Client: The target is a c-type cytochrome from Rhodobacterales: MLRAASLLFVSFAVTPAWATENGLGQGIFNTNCIICHGETGAGDDETPDIRGIPLGALRRALHGFDKMPEFALDDDAVAALHAYLRSLDPES

The starting design is a 72-residue minibinder: SLKEELENLVENPPNEDDPNPATAAYDAVQIGEPELLEILKKAIKKYPEFYKKLAKFFGNKKVIDFIEKALQ

The predicted pose of the binder on its target:
């Protein structure tokens, strides 16, 4: 009477880096960045255009300066945000 | 120290993944010490394409103006 409840192992799925980083990165952007930098990351007179920002510059900015607050994002979140901002770069 | 970081930026090609160039440039301009600014200017002139790109992403006019002037 034992049904093979073989179900139980949850196979880890390898998600493509681009799909995971873009989805997570977009979520981080929408939560933390969009209000100041706009829906496209283009900024305005008071906030810089951050589309295509290099990772080093992004890491520095996330520690805060002037009007830009500090954001407590872990390394995986920063990498995902960086990949999303690069996907927004009109010159890529 | 900041002086040592600036000297390293002159001696070594900058890496776009490294926050140190942006950090050192911002800090040197905020401090405004002539010695630090001279070293920063040397780094900017030695690696002009890197710092021209970096300047686009600063939200600080003093830093942007310093980099742009150094590139003239």
């Amino acid at each position: 009477m034992l049904r093979a409840a073989s179900l139980l192992f949850v196979s880890f799925a390898v998600t493509p880096a681009w799909a995971t980083e873009n989805g997570l990165g977009q979520g981080i952007f929408n939560t933390n960045c969009i209000i100041c930098h706009g829906e496209t990351g283009a900024g305005d007179d008071e906030t810089p255009d951050i589309r295509g920002i290099p990772l080093g510059a992004l890491r520095r900015a996330l520690h805060g300066f002037d009007k830009m607050p500090e954001f407590a994002l872990d390394d995986d979140a920063v990498a995902a945000l960086h990949a999303y901002l690069r996907s927004l770069d009109p010159e890529s | 120290s900041l002086k040592e970081e600036l000297e390293n930026l002159v001696e070594n090609p900058p890496n776009e993944d490294d926050p140190n160039p942006a950090t050192a440039a911002y800090d040197a301009v905020q401090i405004g010490e002539p010695e630090l600014l001279e070293i920063l200017k040397k780094a900017i002139k030695k690696y002009p394409e890197f710092y021209k790109k970096l300047a686009k992403f600063f939200g600080n006019k003093k830093v942007i103006d310093f980099i742009e002037k150094a590139l003239q």

Where do they meet?

Consultant: The target offers a loop from P48 to P54, a helical stretch from L55 to A61, and loop residues F65 and D66. Binder F57 lies against target I50, G52, I53 and P54, while binder E16 and D17 hydrogen-bond to target G56 and R59 respectively. Binder P19, A22 and T23 gather around target R60. Binder Y26 touches target F65 and, like binder N60, hydrogen-bonds to target D66. All structures and outcomes here are computed predictions, not measurements.

Client: What does A22G+F57A do to the binder?

Consultant: Computed binding goes down sharply, and no reliable complex emerges. Alanine removes the helix 4 ring that covers the target's I50 to P54 stretch, and glycine may loosen helix 2. Either swap could be responsible.

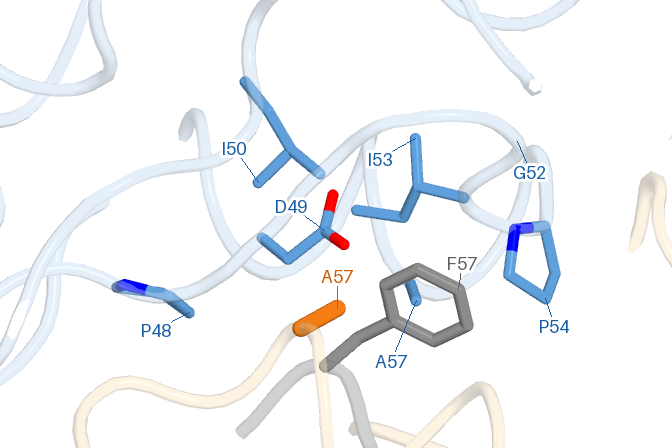
F57A near target I50, G52, I53 and P54, with the old side chain gray, the new one orange and target residues blue. Dashes in these pictures mark polar contacts in a single prediction; only those that persist from model to model count as bonds in the text.

Client: And D18E+A22L?

Consultant: This variant is disfavored by the calculation. Binder loop position 18 still only grazes target G56. Leucine reaches target A57 as well as R60, but binder D17 loses its hydrogen bond and binder T23 leaves R60, suggesting that the bulk displaces its neighbors.

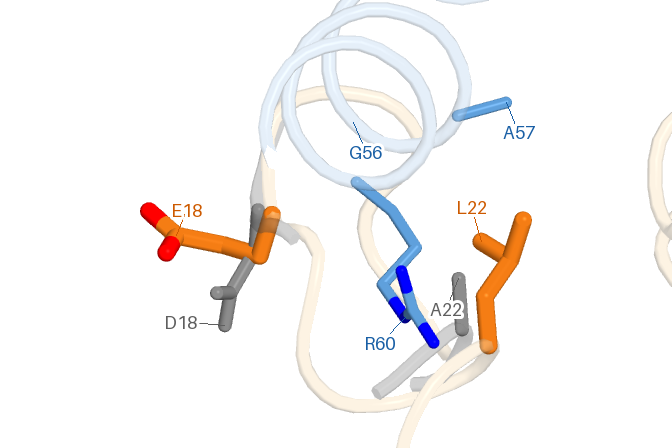
D18E+A22L beside target G56, A57 and R60.

Client: How about D18T+G59K?

Consultant: It is predicted to be strongly deleterious, with no dependable placement of the binder. Both original loop residues only skim the target. Glycine may permit a turn that lysine resists, though the swaps are not separated.

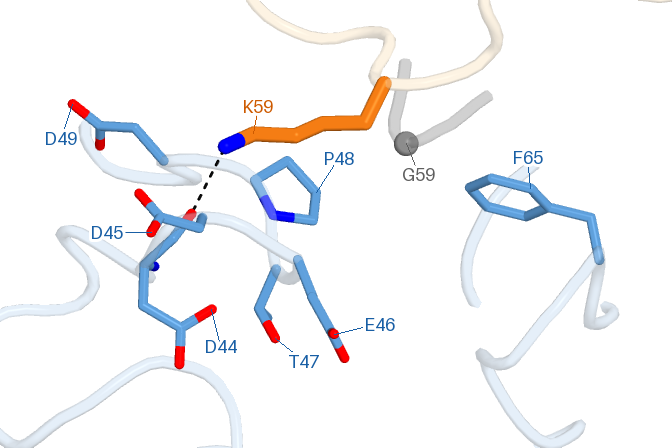
G59K near target P48, D49 and F65.

Client: What about Y26F+F58L?

Consultant: Computed binding goes up greatly, making this the running best. In helix 2, phenylalanine keeps the contact with target F65 but gives up the hydrogen bond to target D66. In helix 4, position 58 trades a faint contact with target P48 for one with F65. Purely nonpolar side chains may suit that aromatic patch, but neither swap earns the credit alone.

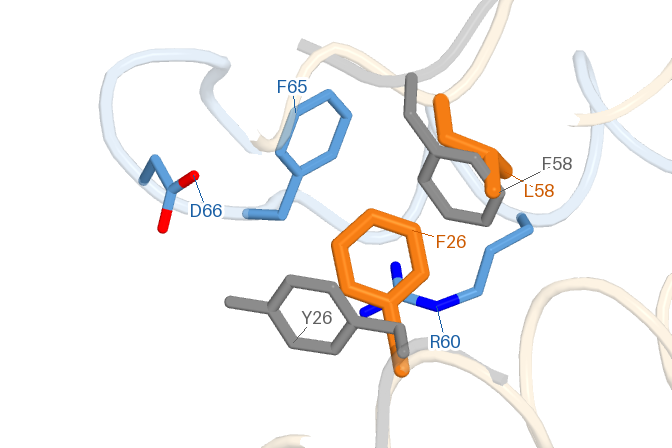
Y26F+F58L with target R60, F65 and D66.

Client: On that background, A22V+L58M?

Consultant: It is expected to be a much weaker binder. Valine adds a contact with target A57, methionine still just brushes target F65, and binder P19 gains target G56. Those contacts don't explain the drop, though branched valine may sit poorly in the helix.

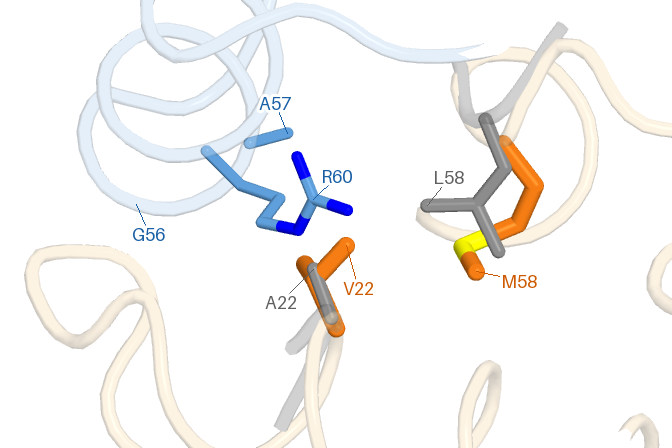
A22V+L58M, shown with target G56, A57 and R60.

Client: What happens with N15D+F26Y?

Consultant: Computed binding goes down. Binder loop position 15 has no lasting target contact either way, and binder K53 gains target P54. Tyrosine still meets target F65 without recovering the bond to D66, so its hydroxyl may be shedding water for no return.

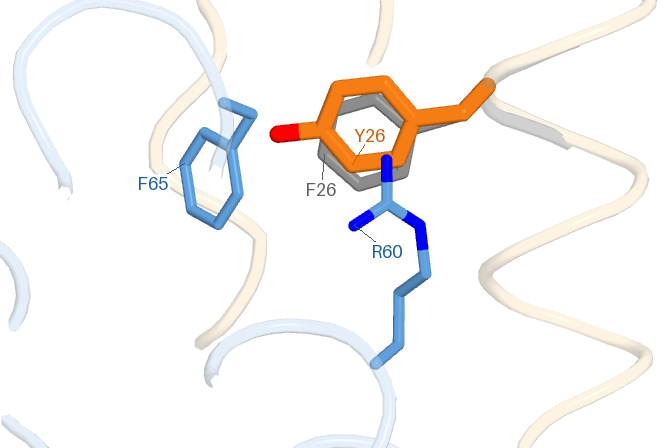
F26Y beside target R60 and F65.

Client: And P19D?

Consultant: It is predicted to be neutral and is not kept. This helix 2 position shifts from target R59 to G56, and binder D17 loses its hydrogen bond to R59. Aspartate, like proline, suits the start of a helix, which may explain the tolerance.

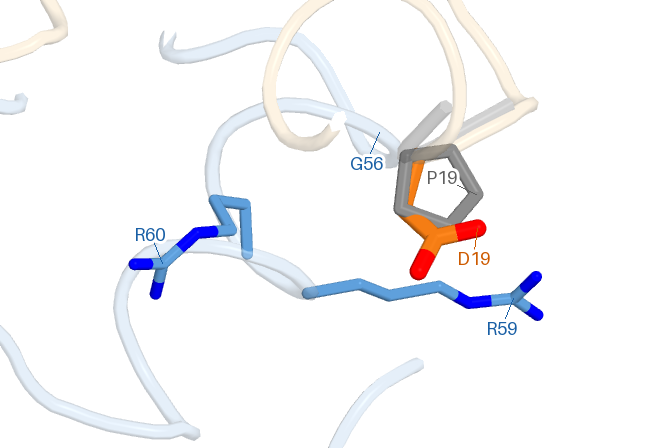
P19D near target G56, R59 and R60.

Client: How does K53E+G59N fare?

Consultant: The calculation strongly disfavors it and finds no convincing bound arrangement. One swap reverses a helix 4 charge near target P54. The other again replaces the binder's loop glycine, which fits a need for its flexibility without proving it.

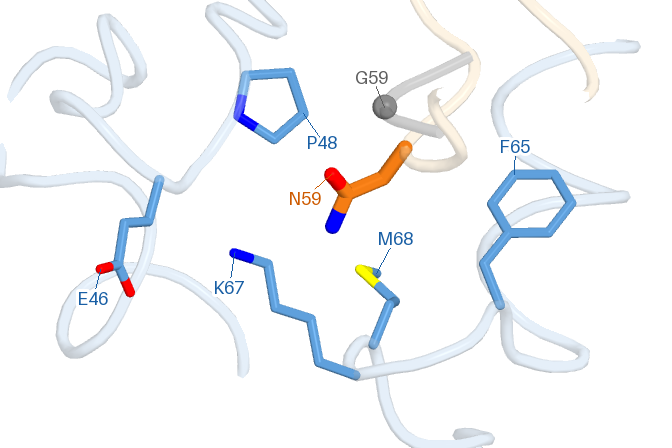
G59N near target E46, P48 and F65.

Client: What about A22P?

Consultant: Computed binding falls steeply. Proline still touches target R60, but binder D17 loses its hold on target L55 and R59. Proline lacks the backbone NH used in helical bonding, so it may distort helix 2 and the preceding loop.

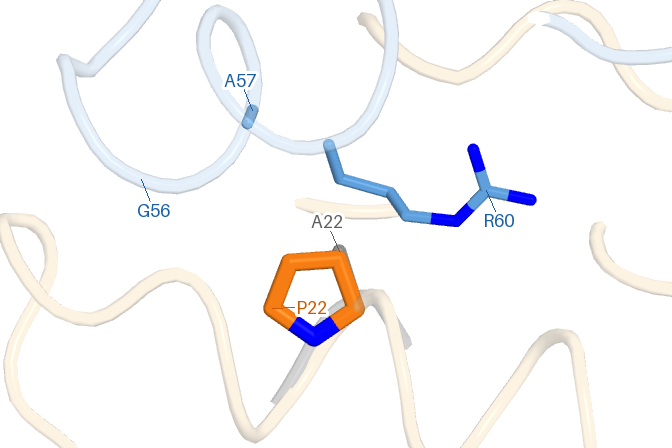
A22P beside target G56, A57 and R60.

Client: And P19D+V63F?

Consultant: This variant is favored by the calculation and becomes the running best. Aspartate touches target G56 and R59, while binder D17 lets go of target L55 and R59. Binder D27 gains a salt bridge to target R60, and binder K53 and L54 settle against target P54 and A57. Since P19D alone is neutral, V63F appears to matter, by itself or in combination. Yet that helix 5 position makes no persistent target contact, so its effect is presumably indirect.

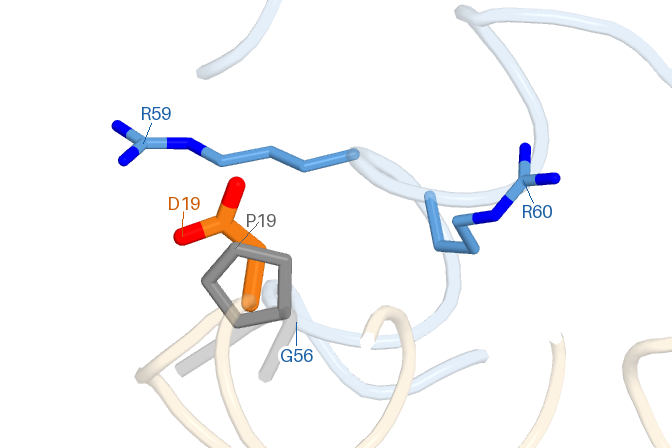
P19D with target G56, R59 and R60.

Client: From there, what does N60Q do?

Consultant: It is predicted to be beneficial and joins the running best. This loop residue keeps its hydrogen bond to target D66, while binder D19 slips off target G56. The longer amide may reach the carboxylate at a more comfortable angle.

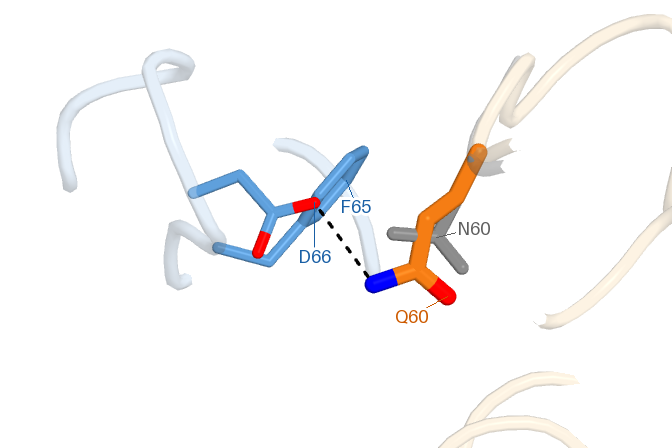
N60Q beside target F65 and D66.

Client: How about F26W+F57N?

Consultant: It is expected to be a weaker binder. Tryptophan retains target R60 and F65, but binder D27 loses its salt bridge. Asparagine hydrogen-bonds to the backbone of target D49, yet keeps only I53 of the old ring's partners. The new polar bond may not repay the lost nonpolar coverage, though tryptophan could share the blame.

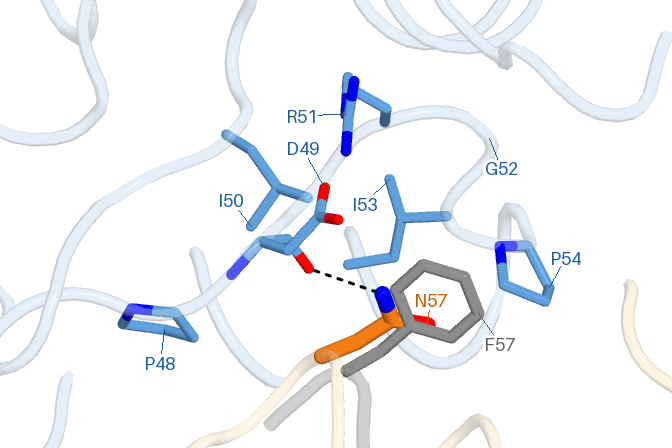
F57N against the target loop from P48 to P54.

Client: And A22L+L58N?

Consultant: The pair is predicted to be highly deleterious. In the running best, binder L58 rests on target A61 and F65, whereas asparagine hardly reaches F65. The new leucine presses on target A57 and R60, while binder T23 and D27 lose R60 and binder F26 loses F65. Both crowding and lost hydrophobic contact are plausible causes.

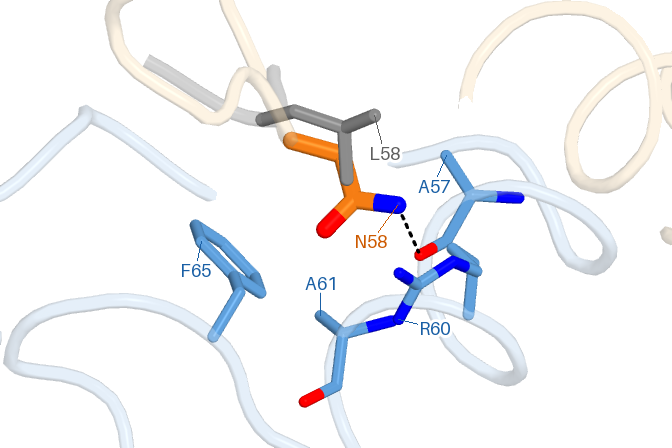
L58N near target A57, R60, A61 and F65.

Client: What does K53R change?

Consultant: Computed binding stays about level, so lysine remains. It lies against target P54, while arginine only skims G52 and P54. With the charge preserved, that close contact seems dispensable.

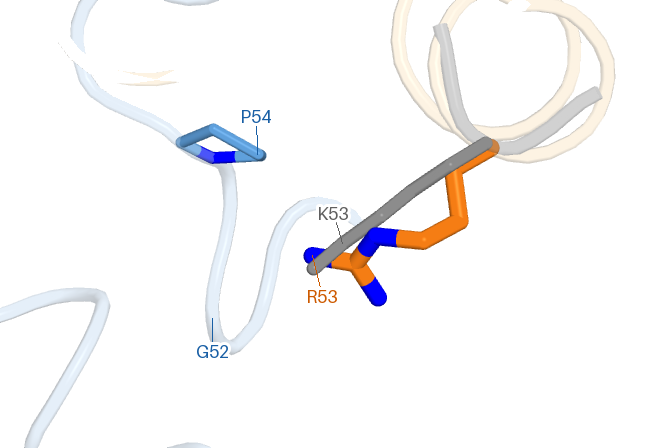
K53R beside target G52 and P54.

Client: And D18H?

Consultant: It is predicted to be neutral and is not carried forward. Both side chains merely graze target G56, so this loop position probably contributes little.

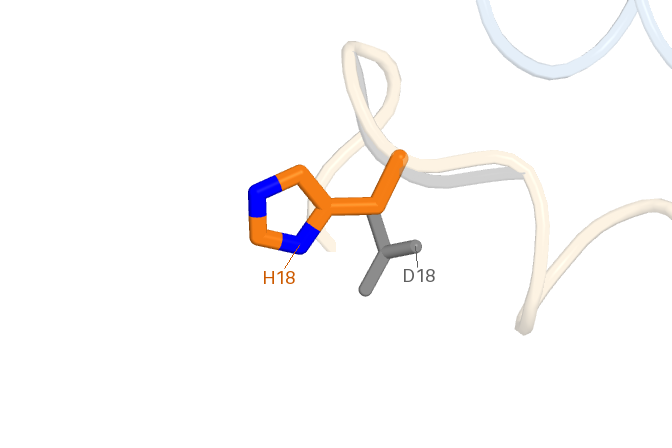
D18H, with no target residue near enough to draw.

Client: What about F26Y+F57I?

Consultant: It is heavily disfavored by the calculation. Tyrosine keeps target R60 and F65. Isoleucine touches target I53 and A57 but abandons I50, G52 and P54. Binder T23, D27 and L54 also lose their partners, suggesting a wider shift across the interface.

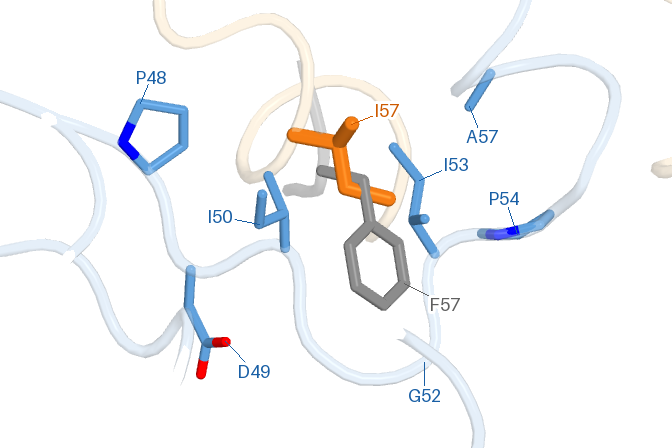
F57I near target I50, G52, I53, P54 and A57.

Client: And F57I by itself?

Consultant: Computed binding goes down, though less than with the pair. Isoleucine holds target I53 and P54 but misses I50 and G52, so the broad ring seems to supply something that hydrophobicity alone cannot. The comparison also suggests that F26Y carries its own cost, at least alongside this swap.

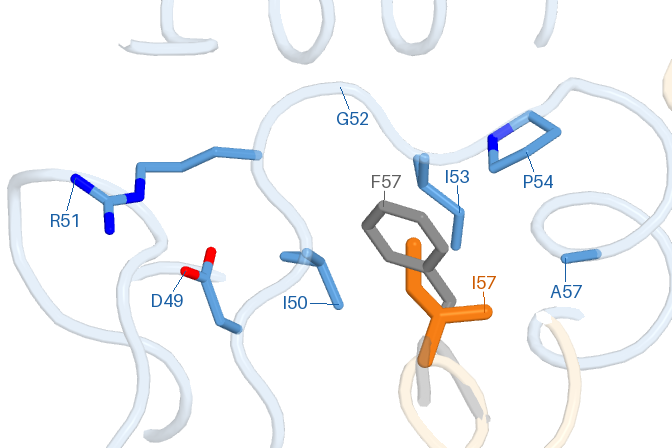
F57I with the target's D49 to P54 stretch and A57.

Client: Which design comes out best overall?

Consultant: The one carrying P19D+Y26F+F58L+N60Q+V63F, which is expected to be a much stronger binder than the start and has a confidently predicted interface: SLKEELENLVENPPNEDDDNPATAAFDAVQIGEPELLEILKKAIKKYPEFYKKLAKFLGQKKFIDFIEKALQ

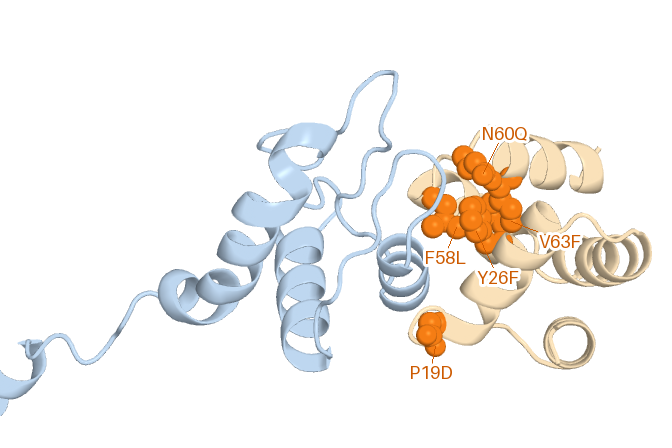
The whole final complex, with the target pale blue, the binder pale orange and side chains that differ from the start as orange spheres.

Client: So what does this target want from a binder?

Consultant: The predictions favor nonpolar cover over two patches. Phenylalanine at binder position 57 spans target I50, G52, I53 and P54. Phenylalanine at 26 and leucine at 58 meet target F65, reaching R60 and A61 respectively.

Around these, they favor glutamine at binder position 60 for target D66. The best design also has a backbone hydrogen bond from binder E16 to target G56, and binder T23 and acidic D27 against target R60. Binder D19, beside target R59, is favored together with F63, while D18H and K53R make little difference.

They argue against replacing binder F57, restoring tyrosine at 26 or putting proline at 22. Keeping binder A22, L58 and G59 looks prudent, since every variant replacing them is disfavored, although most of that evidence comes from paired swaps.